Engineer: The target is a RES superfamily protein from Neolewinella, possibly just one domain of it: MLVYRIAKKQYIRDLSGTGAKLYGGRWNPKGYAMLYTSENKSLAALEVLVHLSPGTVPDDLIIATLRLPDGEVSDYEGEALSTANPDPPTHRFFAEAGKAWLDSRACLAWKVPSVLIPGEHNILINPSHHTADQIQLEALEPFTFDERFFIW

The starting design is a 66-residue minibinder: MISRREFERRFRRLARLARRADRRGDVARQYAYLERLVNLADENPEYLSAELALEIRALFVELGPF

Predicted starting complex, target first:
């Protein structure tokens, strides 16, 4: 299975999930490493884009293509995002689900719904899973957002 | 317990150091400064404005999907 990640050149080869460990993410609390990837390149770009401002666009972004070992992807089977937690902070609920998934160590990767594009998925990777050393970095390609994304 | 002025001084210093480490490609120092910045913010939630929270997020944007 191929998955895609966009990051700055100096971080793109770092598969440790350290940024998510330090900051936390939708699917992990602080202190828990997780590597965030997307099922296609365009989704990876959108997931980065929604956090950018015109003055904060990095000029050294890279798209990585990662190959995961077969049979190591599980699906998120929890409640639908809107139904499971419509009012309280949704971030904490899904972050606790991610912690439980990381602690289980059942699979290398977790296919979770994207909040940006219905029907598409992000692929979350447990860097502590015993098959994590089988991830192959197949390609690194320079990436630049088209300037028209930032013309308002 | 630190004052708001001391919090803002430390925040600006750590953010500047993290951005400099980023420009130099010094990953280890960037992670160290970002960790200290997050800890500073967590220890002083009353001083963390929405603008400062967005500055922290911008420093982390290149580290993965959100």
């Amino acid at each position: 299975m191929l998955v895609y990640r966009i990051a700055k050149k100096q971080y793109i080869r770092d598969l440790s999930g350290t940024g998510a460990k330090l900051y936390g993410g939708r699917w992990n609390p602080k202190g828990y490493a997780m590597l965030y990837t997307s099922e296609n390149k365009s989704l990876a770009a959108l997931e980065v884009l929604v956090h950018l401002s015109p003055g904060t666009v990095p000029d050294d972004l890279i798209i990585a293509t990662l190959r995961l070992p077969d049979g190591e992807v599980s699906d998120y089977e929890g409640e639908a995002l809107s139904t499971a937690n419509p009012d309280p902070p949704t971030h904490r609920f899904f972050a606790e689900a991610g912690k439980a998934w990381l602690d289980s160590r059942a699979c290398l990767a977790w296919k979770v719904p994207s909040v940006l594009i219905p029907g598409e998925h992000n692929i979350l990777i447990n860097p502590s899973h015993h098959t994590a050393d089988q991830i192959q970095l197949e390609a690194l390609e320079p990436f630049t957002f088209d300037e028209r994304f930032f013309i308002w | 317990m630190i004052s708001r002025r001391e919090f803002e001084r430390r925040f600006r210093r750590l953010a500047r150091l993290a951005r400099r480490a980023d420009r130099r490609g010094d990953v280890a120092r960037q992670y160290a400064y970002l960790e200290r910045l997050v800890n500073l913010a967590d220890e002083n939630p009353e001083y963390l404005s929405a603008e400062l929270a967005l500055e922290i997020r911008a420093l982390f944007v290149e580290l993965g999907p959100f």

Where does it sit?

Analyst: The structures and outcomes here all come from prediction, with no assay behind them. Binder helix 1 places D22 against target K8 and Q10. Helix 2 runs over target Y11, D14, T18, L22 and K30. Helix 3 covers target L22, Y23 and H51 and reaches back to K8 and Y11, while the tail meets Y36 and E47. Each design is compared with the reference, the best so far.

Engineer: What happens with D to Y at position 22, F to S at 60 and V to L at 61?

Analyst: The modelled interface deteriorates, and the binder has no reliable placement. In the reference, D22 forms a salt bridge with target K8 and hydrogen bonds with Q10, F60 rests on target L22 and Y23, and V61 meets H51 and L52. Losing a charge pair and an aromatic ring could both hurt, but their shares are unknown.

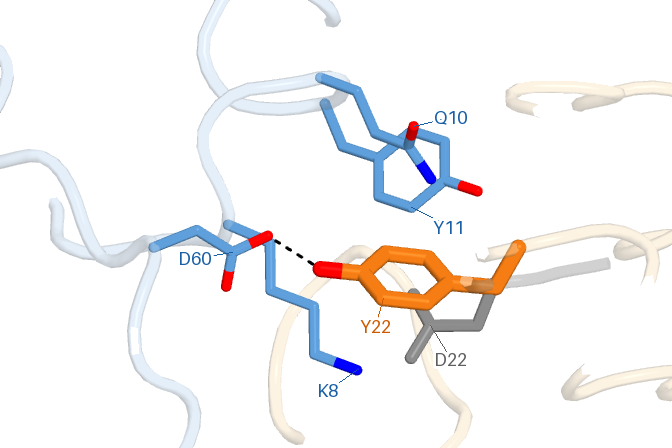
D to Y at 22 near target K8, Q10 and Y11, with the old side chain gray, the new one orange and target residues blue. Only one of the repeated predictions is pictured each time, with dashes for its possible hydrogen bonds; some don't hold up in repeat predictions, and the text doesn't count them.

Engineer: And E to Y at 62, L to F at 63 and F to R at 66?

Analyst: Predicted affinity is about the same, so the reference stays. Y62 keeps the glutamate's contacts with target K8 and Y11, adding P58 and a backbone hydrogen bond to K8. F63 lies against target Y11 and G19, as leucine does. R66 settles on target A20 and Y23, whereas F66 only grazes E47 and H51. Binder Y31 loses target Y11, so gains and losses may cancel.

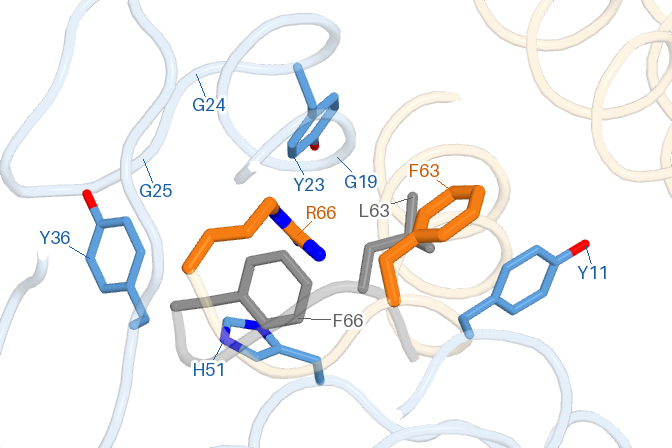
F to R at 66 and L to F at 63, with target Y11, G19, Y23 and H51.

Engineer: How about D to Q at 22 with L to R at 63?

Analyst: The pair is expected to reduce affinity, and no trustworthy arrangement emerges. Glutamine can hydrogen bond but lacks the charge that pairs D22 with target K8. Arginine brings a positive charge where L63 lies against target Y11 and G19. Either could be responsible.

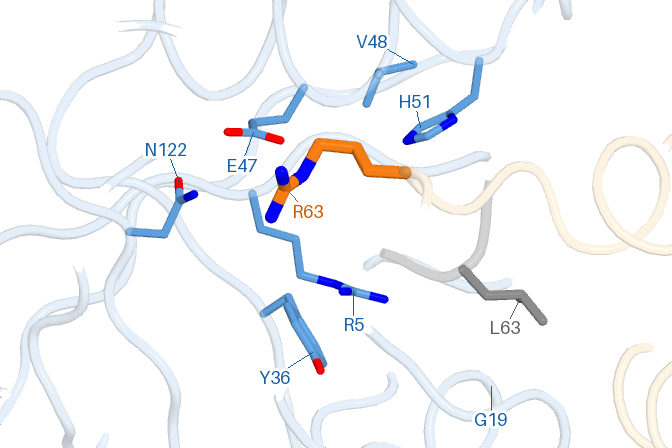
L to R at 63, overlaid on the reference pose near target R5, G19 and Y36.

Engineer: What about F to A at 60 and P to F at 65?

Analyst: The modelled interface deteriorates, leaving the docking uncertain. Alanine cannot cover target L22 and Y23 as F60 does, and replacing P65, which touches target Y36 and E47, frees a constrained tail. Both designs that shrink F60 lose ground, suggesting the ring matters, though neither isolates it.

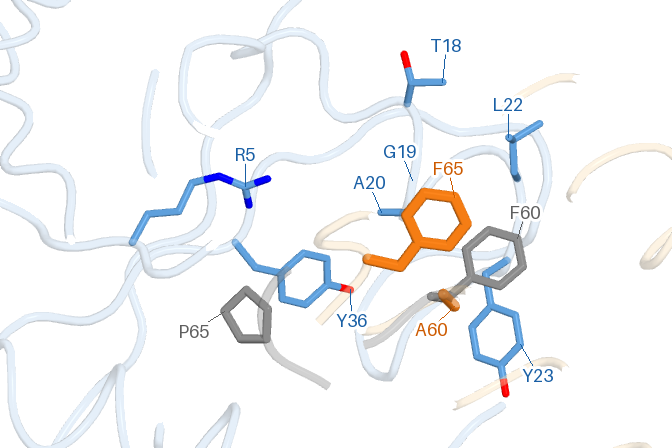
P to F at 65 and F to A at 60, overlaid on the reference pose with target L22, Y23 and Y36.

Engineer: Next, L to I at 63 and F to Q at 66?

Analyst: These are expected to enhance affinity, and both enter the reference. I63 retains target Y11 and the backbone hydrogen bond to R5, but leaves G19. Unlike the loosely placed phenylalanine, Q66 nestles against target G19 and A20 and hydrogen bonds to the A20 backbone, which plausibly suits an amide. Elsewhere, binder D22 gains a hydrogen bond to target Y11, while binder E62 trades Y11 for a salt bridge and a backbone hydrogen bond with K8.

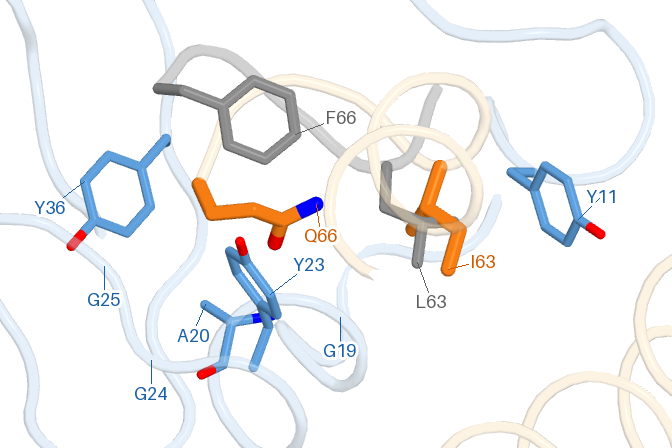
F to Q at 66 and L to I at 63 near target Y11, G19 and A20, with the old binder overlaid on the new pose.

Engineer: What comes of D to Y at 22 with Y to N at 31?

Analyst: The modelled interface deteriorates sharply. Y22 hydrogen bonds to target K8 and touches Q10, but the salt bridge and the hydrogen bonds to Q10 and Y11 disappear. N31, on helix 2, keeps target L22 without the tyrosine's reach to D14 and T18. The binder shifts, and its V27 and Q30 come off target Y11. A new hydrogen bond from binder N39 to target K30 apparently cannot compensate.

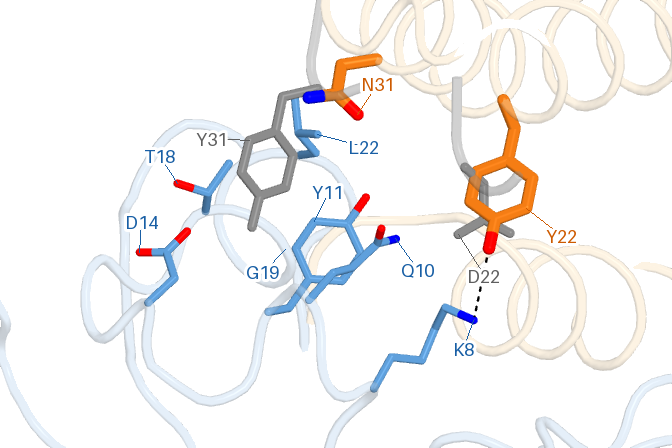
D to Y at 22 and Y to N at 31, with target K8, Q10, D14, T18 and L22.

Engineer: And G to Q at 25 plus E to H at 35?

Analyst: Expected affinity is essentially unchanged, and neither is kept. Loop residue G25 only brushes target Q10, and Q25 finds no lasting partner. H35 leans on target L22 just as glutamate does, so that contact may not depend on charge. Binder E62 loses its salt bridge to target K8 without evident cost.

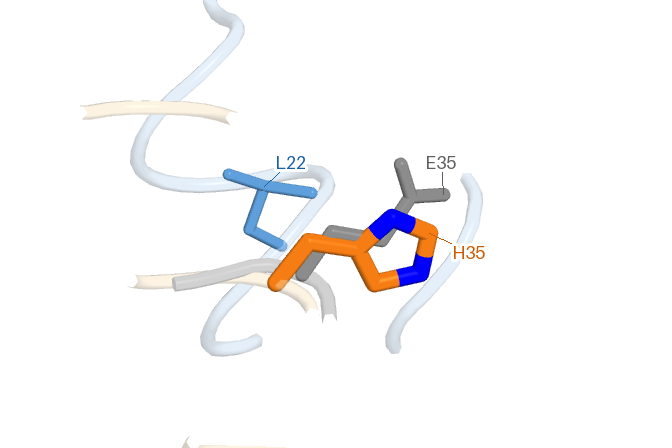
E to H at 35 beside target L22.

Engineer: What about V to I at 61 and E to D at 62?

Analyst: Together they are expected to reduce affinity. I61 loses valine's contact with target H51. The shorter D62 gives up the salt bridge and backbone hydrogen bond with target K8 and merely skims A7, and binder D22 loses its hydrogen bond to Y11. These conservative swaps seem to loosen the end of helix 3.

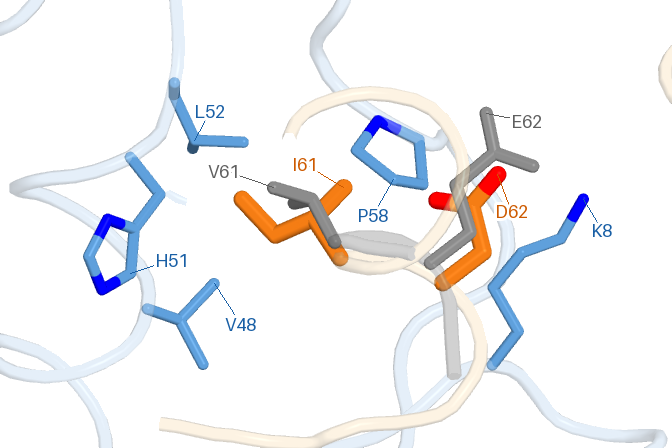
E to D at 62 and V to I at 61, with target K8, H51 and P58.

Engineer: Suppose we take V to I at 27, L to W at 34 and E to K at 62?

Analyst: The modelled interface deteriorates severely, with no dependable binding geometry. V27 fits against target Q10 and Y11, and L34 sits at the edge of target L22, so larger residues may crowd helix 2. K62 also puts a positive charge where glutamate pairs with target K8. The causes cannot be separated.

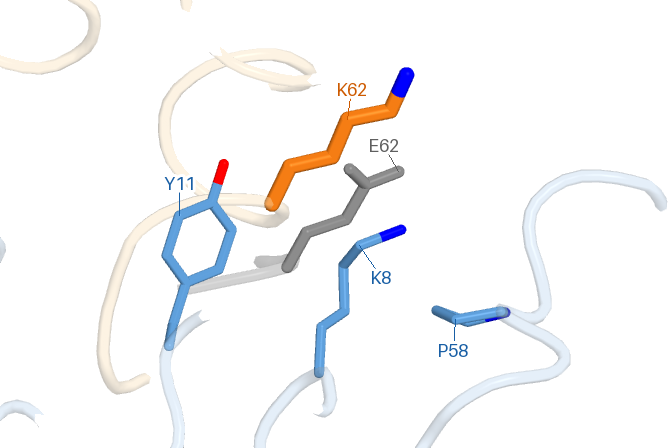
E to K at 62 near target K8, Y11 and P58.

Engineer: How do S to T at 49, E to Q at 55 and V to N at 61 fare?

Analyst: The modelled interface improves, and all three carry forward. Loop position 49 and helix position 55 have no persistent target contact before or after. N61 touches target H51, as valine does. Backbone hydrogen bonds from binder E62 to target K8 and binder I63 to target R5 actually vanish, so the contacts do not explain the gain.

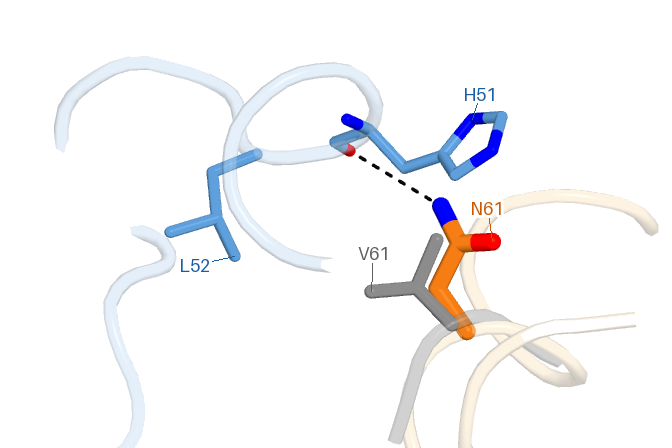
V to N at 61 beside target H51 and L52.

Engineer: Then L to R at 34, D to N at 42 and E to D at 62?

Analyst: This is expected to reduce affinity greatly, and the binder's position becomes unclear. N42 removes the charge that pairs with target K30, D62 shortens the partner of target K8, and R34 puts a charge beside hydrophobic target L22. Any of these could contribute.

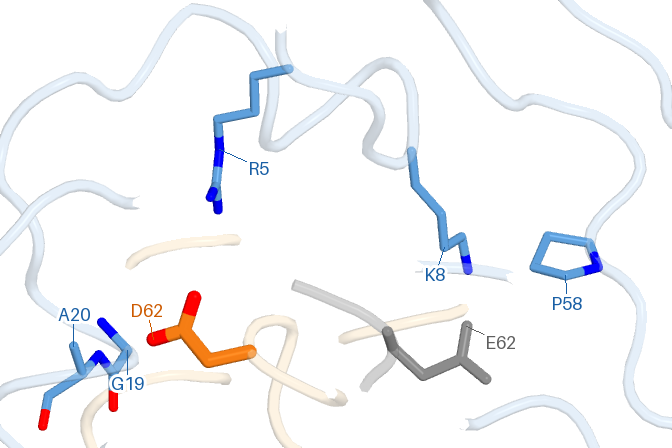
E to D at 62, overlaid on the reference pose near target K8 and P58.

Engineer: And V to I at 27, E to A at 35 and E to R at 62?

Analyst: Again the modelled interface deteriorates heavily, without a credible placement. I27 adds bulk by target Q10 and Y11, A35 offers less surface to target L22, and R62 may repel target K8. Both designs with I27 also reverse the charge at 62, so isoleucine's own effect is unknown.

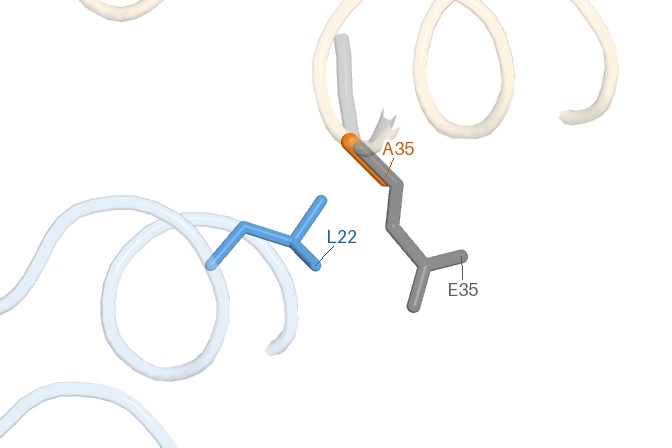
E to A at 35, overlaid on the reference pose beside target L22.

Engineer: What of D to S at 42, R to K at 57 and E to K at 62?

Analyst: They are expected to reduce affinity substantially, and the complex is poorly defined. The acidic partners of target K30 and K8 both go, and K57 lacks the flat guanidinium group of the arginine that lies against target Y23. Poorer charge matching is a plausible cause.

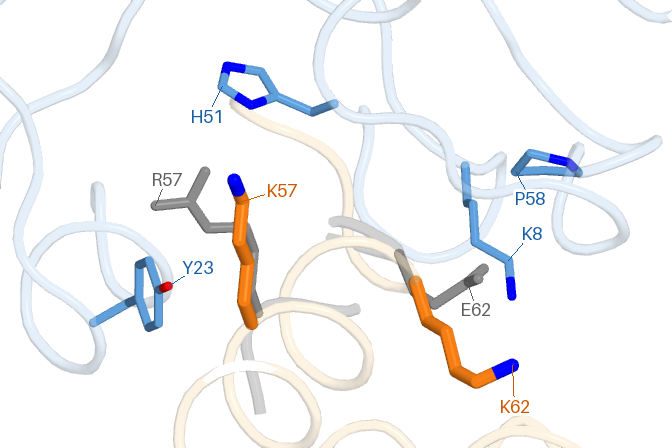
R to K at 57 and E to K at 62, with target K8, Y23 and H51.

Engineer: How about L to Y at 34 with E to Y at 62?

Analyst: The modelled interface deteriorates markedly, and no convincing pose remains. Y62 removes the salt bridge to target K8, but is tolerated in an earlier design. That casts suspicion on the bulkier Y34 beside target L22, although the backgrounds differ.

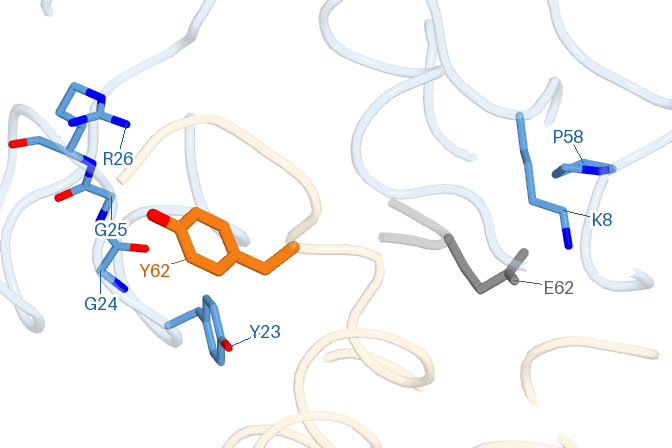
E to Y at 62, overlaid on the reference pose near target K8, Y23 and P58.

Engineer: And Q to T at 30 with G to L at 64?

Analyst: This pair is expected to enhance affinity and joins the reference. T30, on helix 2, mostly withdraws from target Y11. Loop residue L64 now covers that ring, where glycine only skirts target R5, I6 and A7. Binder Y31 also gains target Y11, L34 closes onto target L22, and I63 exchanges Y11 for a backbone hydrogen bond to K8. Better hydrophobic packing may outweigh the loss of E62's salt bridge and of F60's contact with target G19.

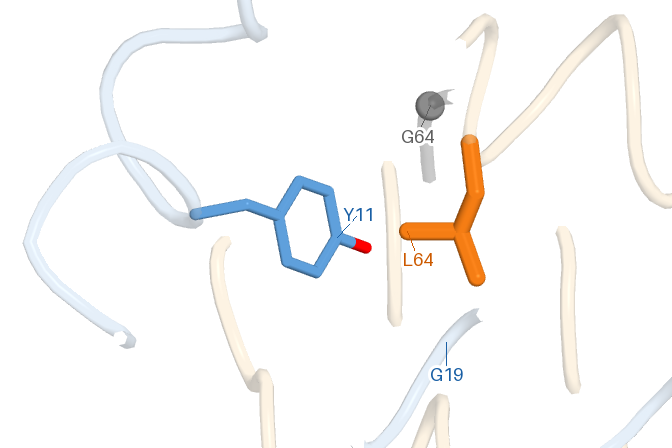
G to L at 64 near target Y11 and G19, with the old binder overlaid on the new pose.

Engineer: What about L to F at 34, V to L at 38 and N to D at 61?

Analyst: The modelled interface deteriorates. F34 adds target Y23 to its L22 contact, L38 moves from target K30 onto those same residues, and D61 stays on target H51. But binder F60 loses target L22, and the backbone hydrogen bonds from I63 to target K8 and Q66 to target H51 go. The larger side chains may compete with F60 for one patch.

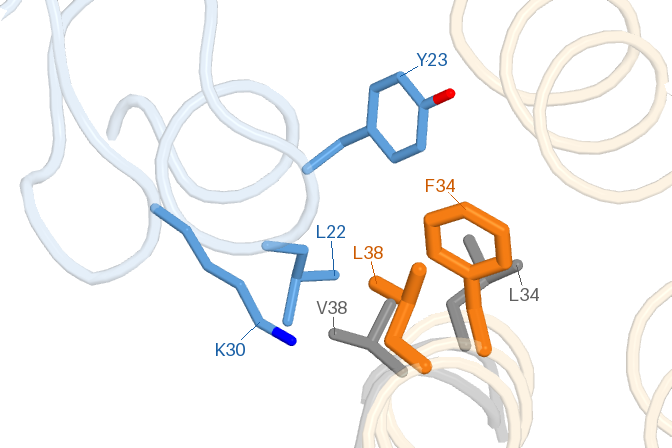
V to L at 38 and L to F at 34, with target L22, Y23 and K30.

Engineer: Which design is best overall?

Analyst: The one carrying T30, T49, Q55, N61, I63, L64 and Q66, whose confidently modelled interface is far better than the start's: MISRREFERRFRRLARLARRADRRGDVARTYAYLERLVNLADENPEYLTAELALQIRALFNEILPQ

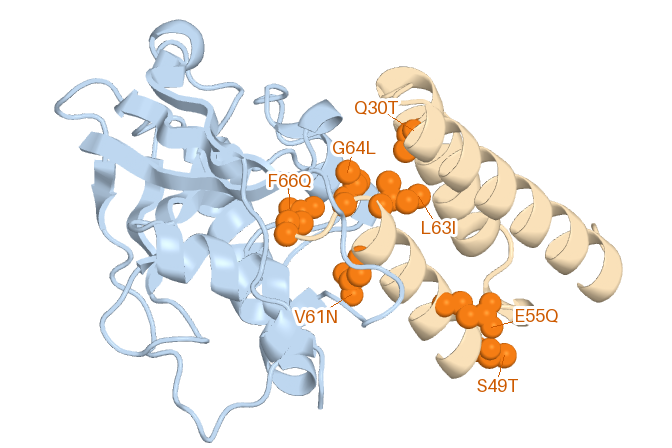
The final complex, with the target pale blue, the binder pale orange and side chains that differ from the start as orange spheres.

Engineer: So what does this target want from a binder?

Analyst: The predictions favor acids at binder positions 22 and 42, facing target K8 and K30, and a tyrosine at 31 spanning target Y11, D14, T18 and L22. They favor hydrophobic cover for target Y11 from V27 and L64, and for target L22 and Y23 from F60, supported by L34, I56 and R57. Amides at 61 and 66 fit beside target H51, and P65 ends up against target V48 and L52.

Designs fare worse when they replace D22 or D42, shrink Y31 or F60, enlarge L34, or put a positive charge at 62 or 63, although the salt bridge from 62 appears dispensable. Every mutation comes with others, so these preferences are inferences from combinations.